A glutamate on a helix of the DUF2249 domain-containing protein from Rhodospirillales lay where two loops of an antibody Fv, CDR-H1 and CDR-H3, met in the starting model. That protein was the target, and the Fv was altered one swap at a time. All structures and binding effects described here came from computation, not from measurement.

Target sequence: MPQATSHSTESIVDVRTLVPAQRHAKIFELVNGLAPGASFILVNDHDPKPLYYQLEAEYPKQFTWTYVERGPEVWRVAIGKIAQAA

Starting Fv: VH: QVQLVQSGAEVKKPGSSVKVSCKASGGNILYHGISWVRQAPGQGLEWMGGIIPVYGTTNYAQKFQGRVTITADESTSTAYMELSSLRSEDTAVYYCARLSFRRRALDFWGQGTLVTVSS VL: DIQMTQSPSSLSASVGDRVTITCRASQSISSKLNWYQQKPGKAPKLLIYAASSLQSGVPSRFSGSGSGTDFTLTISSLQPEDFATYYCQQHYSSPLTFGQGTKVEIK

Backbone model:
């Protein structure tokens, strides 16, 4: 099965209303619970690049990361899990 | 493979401080958490606190608040735990352990550092 | 703080026995419960995370179950290398807390 990615099927998770400590825990809960091939759009008030490196450390070559909007005030990143290979 | 290598055993007098190091090799600790856990002789495990190095955020167990300081040095991939105002009941083996946010668990542990506090 | 109570505090068993260790949390922790093994003079080693997920490299004779407040670690057929002390640990809220440990000894 090829990897599936799609913004039209993704939920939107806006963490701008959470304090930074709660954002980290919330995001990892969502990523840990993603099914293969599923994704969501993270909405943040700054570049979440440190999270990318944390995900790469925990899920090496197993997640997808695509900037949808690059600030300066609103940052949107599609974060997903790779679909299983056929 | 990640390994956590801790500094050697220490003998300290009451009222002094100890600083234990925890160096990661074969991996990068910047993007995981590092926790410190101690074990007094014949006793169980006691969490002291931790750090998320990429954010610099620390969290300490209330019992140790004001006596413990946890830091990390990104350039050397090393975490430190300093415990001040030592007492005889602080005699224990001190472990560092990596916190996996994926697993929400301490998945790799250092070998432990014995700190003995005696007059 | 969430208190973790293990039972029994020690047990004696023979190679090949089925061993069951329980852990009770003072409040619901969902499935945010880990199990560690510690041999004398050694650091703890992660066995089970998220109540029932087996850590890589851990033999399949180890299993975990439960959610909420009551959790169980089972060793289906005890081996000589399994004689150790076992600790449960919650990661539901700070501070992280451990059970007092269960020592598994040779009969």
């Amino acid at each position: 099965m090829p990897q599936a990615t799609s913004h039209s099927t993704e939920s939107i998770v806006d963490v701008r209303t959470l304090v930074p400590a709660q954002r980290h825990a919330k995001i990892f809960e969502l990523v840990n619970g993603l099914a293969p091939g599923a994704s969501f759009i993270l909405v943040n008030d700054h570049d979440p690049k440190p999270l990318y490196y944390q995900l790469e450390a925990e899920y090496p070559k197993q997640f997808t990361w695509t900037y949808v909007e690059r600030g300066p005030e609103v940052w949107r990143v599609a974060i997903g899990k790779i679909a299983q290979a056929a | 493979q990640v390994q956590l290598v801790q500094s050697g055993a220490e003998v300290k007098k009451p009222g002094s401080s100890v600083k234990v190091s925890c160096k990661a090799s074969g991996g990068n600790i910047l993007y995981h958490g590092i926790s410190w856990v101690r074990q007094a002789p014949g006793q169980g495990l006691e969490w002291m606190g931790g750090i998320i190095p990429v954010y610099g955020t620390t969290n300490y167990a209330q019992k140790f608040q004001g006596r413990v300081t946890i830091t990390a040095d990104e350039s050397t991939s090393t975490a430190y735990m300093e415990l001040s105002s030592l007492r005889s009941e602080d005699t224990a083996v001190y472990y560092c352990a990596r916190l996996s946010f994926r697993r929400r668990a301490l998945d790799f542990w250092g070998q432990g550092t014995l700190v003995t506090v005696s007059s | 703080d969430i208190q973790m109570t293990q039972s029994p505090s020690s047990l004696s068993a023979s190679v090949g026995d089925r061993v069951t260790i329980t852990c009770r949390a003072s409040q619901s922790i969902s499935s945010k419960l880990n199990w560690y093994q510690q041999k004398p003079g050694k650091a703890p080693k992660l066995l089970i995370y998220a109540a029932s997920s087996l850590q890589s490299g851990v033999p399949s004779r180890f299993s975990g179950s439960g959610s909420g407040t009551d959790f169980t670690l089972t060793i289906s057929s005890l081996q000589p290398e399994d004689f150790a002390t076992y600790y449960c640990q919650q990661h539901y809220s700070s501070p992280l807390t451990f059970g007092q440990g269960t020592k598994v000894e040779i009969k």

Antibody residues are marked HC (heavy chain) or LC (light chain) and numbered sequentially along each chain; unmarked residues belong to the target. Each mutant was built from and compared with the reference, the best design up to that point.

LC H91→N, in CDR-L3, outperformed the starting Fv in silico and became the reference. Neither the histidine nor the smaller asparagine kept a lasting contact with the target, so the contacts did not explain the gain.

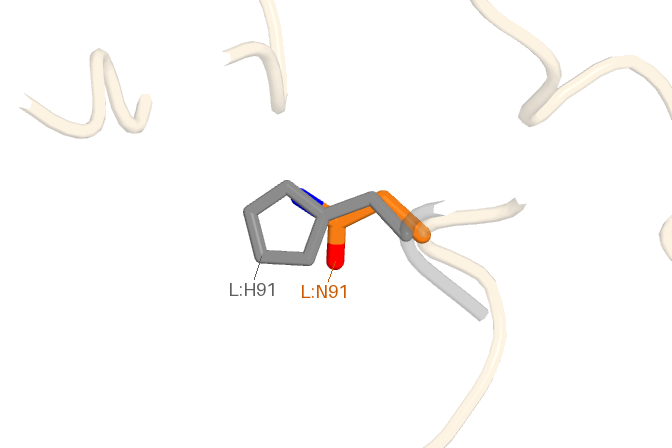
LC H91→N, with the old side chain gray and the new one orange; target residues, blue in close-ups, were too distant to draw. Dashes in these pictures mark polar contacts in a single prediction; only those that persist from model to model count as bonds in the text.

HC F101→W, in CDR-H3, was a far poorer predicted binder. The phenylalanine had rested against target H24 and F28 while its backbone hydrogen-bonded to N32 and to the helical glutamate, E58. With tryptophan, the complex could not be modelled reliably. The larger ring may have crowded the site and displaced that backbone.

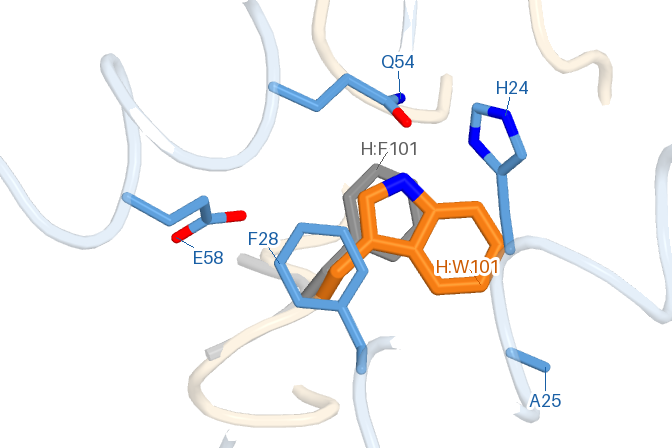
HC F101→W beside target H24, F28, Q54 and E58.

HC Y31→N, in CDR-H1, was predicted to weaken binding greatly. The tyrosine had lain against target Y53 and Q54, whereas the mutant found no dependable binding position. A short amide probably could not replace the broad face of an aromatic ring.

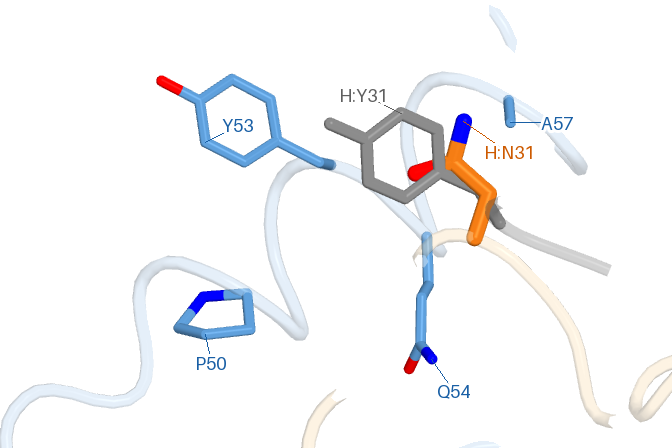
HC Y31→N with target P50, Y53, Q54 and A57.

HC S100→K, in CDR-H3, was far inferior by the score. Serine had hydrogen-bonded to target E58, and lysine left the Fv's placement uncertain. Although a positive charge can pair with glutamate, this long side chain likely did not fit where a small hydroxyl already reached its partner.

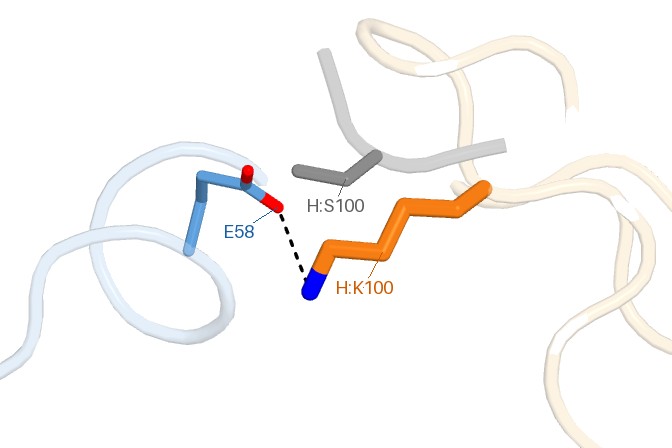
HC S100→K next to target E58.

HC R102→L, in the same loop, underperformed badly in silico. Arginine had pressed against target E58 and Y59 and hydrogen-bonded to the E58 backbone, while its own backbone bonded to N32. No trustworthy complex emerged with leucine, whose shorter, nonpolar side chain cannot donate hydrogen bonds.

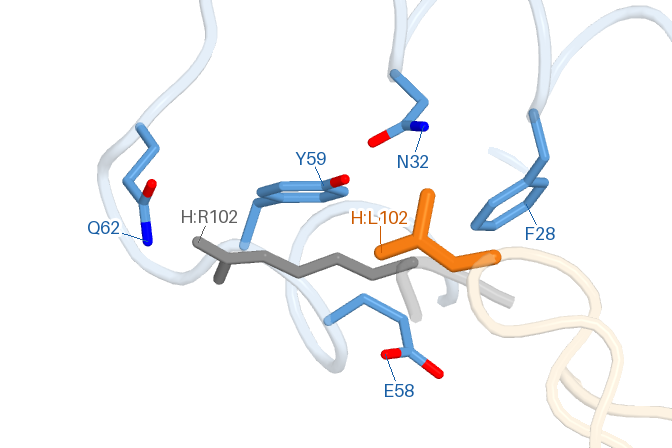
HC R102→L among target F28, N32, E58, Y59 and Q62.

HC F101→P gave a much poorer predicted binder, with no well-defined bound structure. Proline removed the ring that had met target H24 and F28, along with the backbone NH at a position bonded to N32 and E58. Together with the tryptophan result, this suggested a need for both a closely fitting ring and an undisturbed backbone.

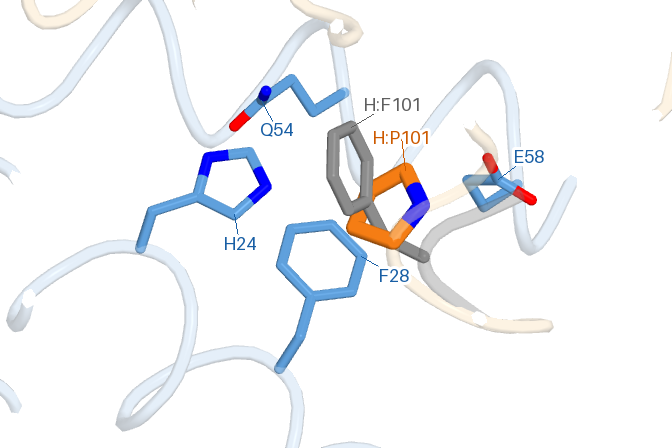
HC F101→P with target H24, F28, Q54 and E58.

HC R104→K, also in CDR-H3, was inferior by the score. Arginine had no persistent target contact in this reference, while lysine formed a salt bridge with target E29. The contacts did not account for the decline, a reminder that a new charge pair need not improve a design.

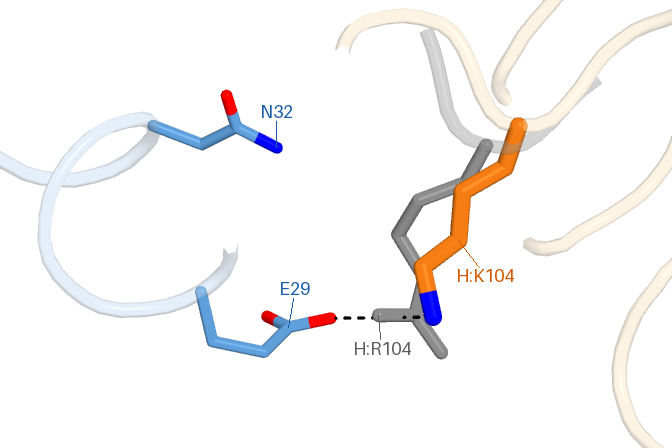
HC R104→K near target E29 and N32.

HC H32→F, in CDR-H1, was predicted to strengthen binding. In the reference, histidine had touched only target E58; phenylalanine covered both A57 and E58, and HC Y55 gained contact with target H24. A nonpolar ring plausibly suited the alanine methyl and the hydrocarbon stem of the glutamate better. This swap joined LC H91→N in the new reference.

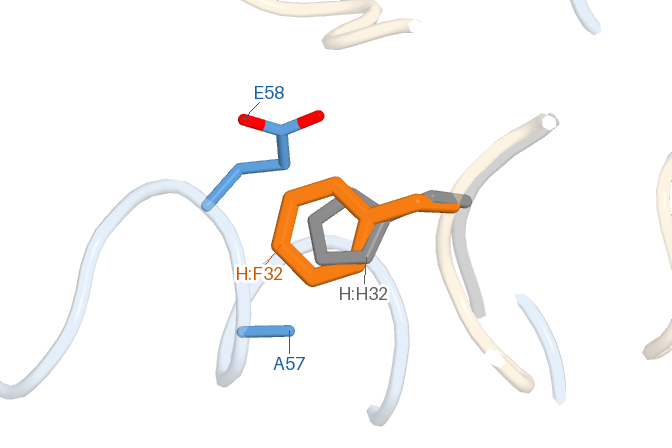
HC H32→F beside target A57 and E58.

HC R102→L, tried on this updated reference, again underperformed by a wide margin in silico. Arginine had kept its earlier contacts, with its backbone now bonding to target E58 as well as N32. The leucine mutant could not be placed with confidence, suggesting that arginine's reach and polarity mattered in both backgrounds.

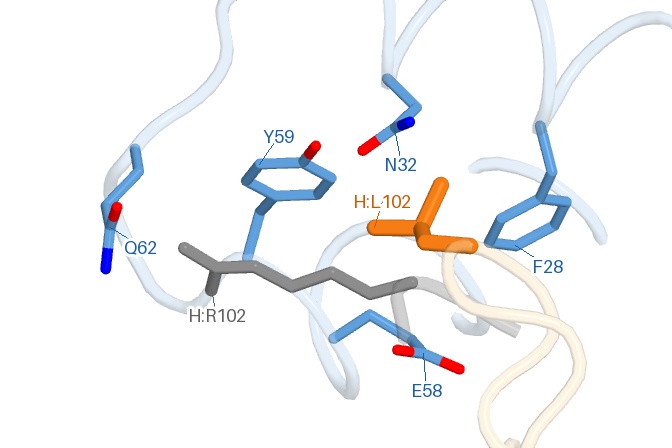
HC R102→L with target F28, N32, E58, Y59 and Q62.

HC Y31→S proved far inferior by the score. The ring that had leaned on target Y53 and Q54 was gone, and no reliable binding mode remained. Serine and asparagine thus pointed to the same inference: a small polar group was no substitute for tyrosine's packing surface.

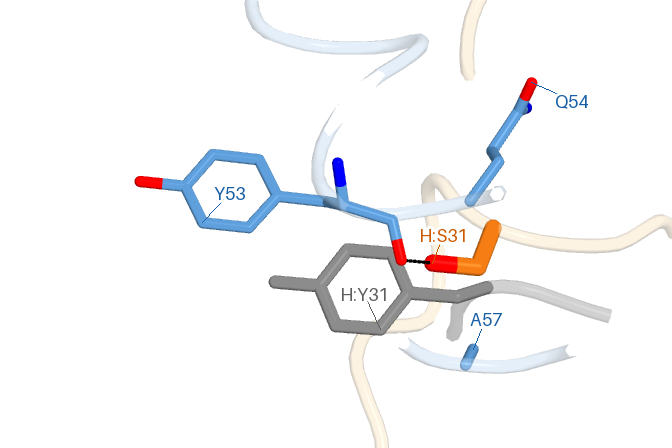
HC Y31→S near target Y53, Q54 and A57.

HC S100→H was predicted to weaken binding sharply. The reference had the serine hydrogen bond to target E58, while the mutant's bound arrangement was unresolved. Histidine, like lysine, can donate a hydrogen bond, so bulk was the likelier problem for both.

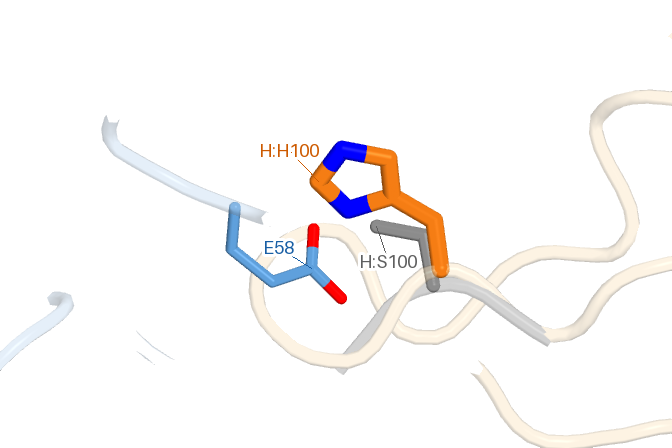
HC S100→H, overlaid on the reference pose, with target E58.

HC I52→L, in CDR-H2, made a far poorer predicted binder. Isoleucine had only grazed target H24 and Q54, and leucine actually settled against H24, so the contacts left the loss unexplained. Moving the side chain's branch point may have disturbed the loop's shape.

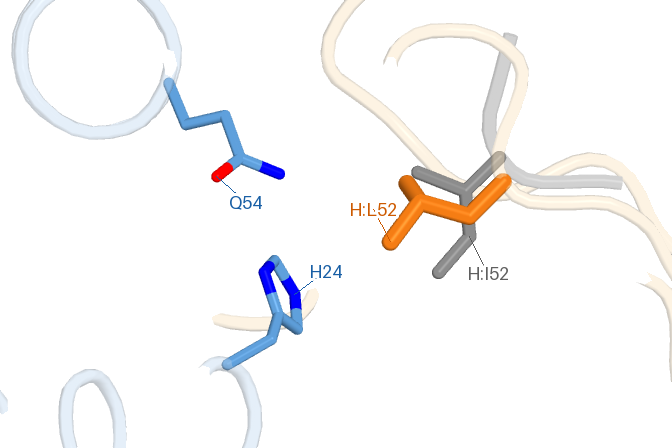
HC I52→L beside target H24 and Q54.

HC L99→I, at the start of CDR-H3, underperformed severely in silico. Leucine had merely brushed target E58, yet the isoleucine mutant yielded no convincing complex. So light a contact could hardly explain this; perhaps leucine supported the loop that presented HC S100, HC F101 and HC R102.

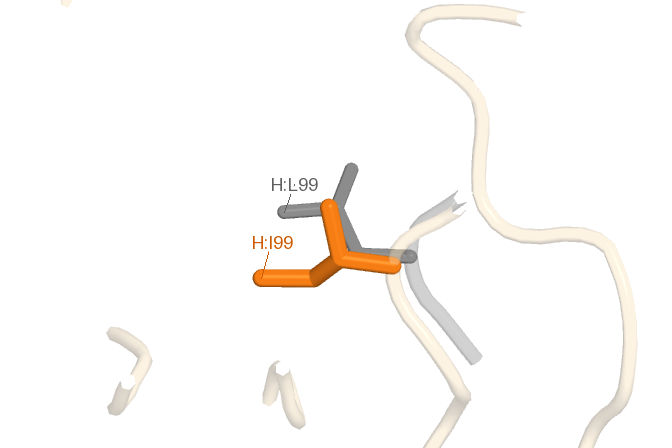
HC L99→I, with no target residue near enough to draw.

HC T58→A, in CDR-H2, was a poorer predicted binder. Neither residue engaged the target consistently, but contacts shifted elsewhere. HC Y31 gained a backbone hydrogen bond to target Q54, while HC Y55 lost its packing there. HC R104 also lost a salt bridge to target E29 that the reference had by then acquired. The threonine may have helped position the Fv indirectly.

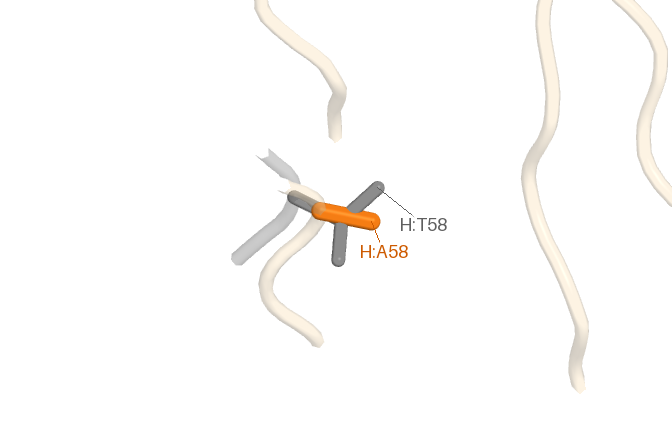
HC T58→A, with no target residue within drawing range.

HC F32→M was much inferior by the score. Phenylalanine had covered target A57 and E58, whereas methionine held no stable contact. New packing of HC V54 on target P50 and HC F101 on target Q54 did not compensate. Since histidine had also reached E58, the position seemed to call for a flat ring more than for hydrophobicity alone.

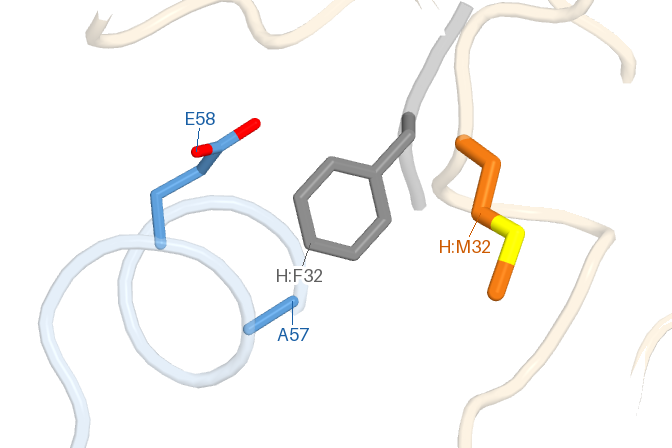
HC F32→M with target A57 and E58.

HC T57→I, in CDR-H2, outperformed the reference in silico and was kept. Threonine had made no sustained contact, but isoleucine reached target P20 and A21, and HC I52 now sat against target H24. Exchanging a hydroxyl for more hydrocarbon probably suited this small nonpolar patch while preserving threonine's branched shape.

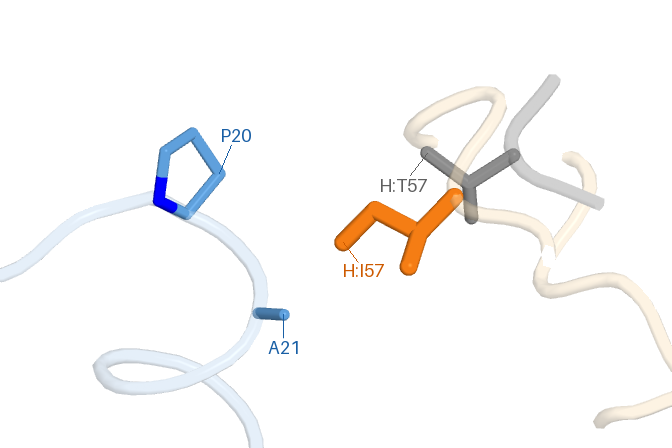
HC T57→I beside target P20 and A21.

That mutant was the best design overall, carrying LC H91→N, HC H32→F and HC T57→I. It was a far better predicted binder than the starting Fv, and its interface was modelled with confidence.

Final Fv: VH: QVQLVQSGAEVKKPGSSVKVSCKASGGNILYFGISWVRQAPGQGLEWMGGIIPVYGITNYAQKFQGRVTITADESTSTAYMELSSLRSEDTAVYYCARLSFRRRALDFWGQGTLVTVSS VL: DIQMTQSPSSLSASVGDRVTITCRASQSISSKLNWYQQKPGKAPKLLIYAASSLQSGVPSRFSGSGSGTDFTLTISSLQPEDFATYYCQQNYSSPLTFGQGTKVEIK

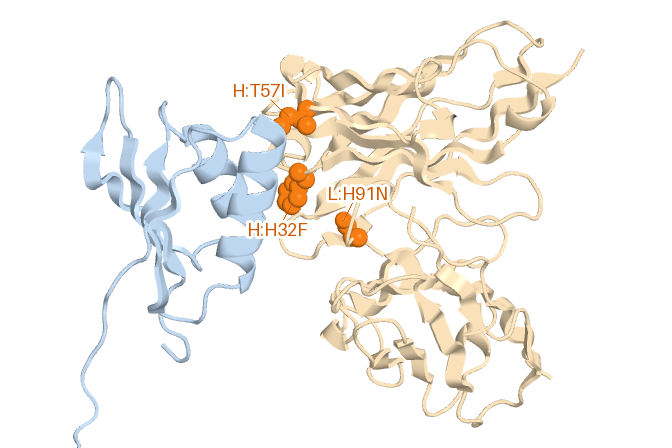
The whole final complex, with the target pale blue, the Fv pale orange and the side chains that differed from the start as orange spheres.

Taken together, the predictions favored a binder that surrounded target E58 with closely fitted side chains. In CDR-H3, that meant a small hydrogen-bonding serine at HC 100, a phenylalanine at HC 101 against H24 and F28 with its backbone free to bond, and a long, polar arginine at HC 102 reaching E58, Y59 and Q62. In CDR-H1 they favored aromatic rings, with HC Y31 on Y53 and Q54 and HC F32 on A57 and E58. In CDR-H2, nonpolar HC I57 extended the interface to P20 and A21, while HC Y55, never swapped, covered H24, P50 and Q54. HC R104 and LC K32 both formed salt bridges with E29 in the final model.

The predictions disfavored extra bulk at HC 100, tryptophan or proline at HC 101, leucine at HC 102, and loss of the ring at HC 31 or HC 32. They also argued against seemingly mild swaps of HC I52, HC T58, HC L99 and HC R104, where having little direct contact did not make a residue safe to replace.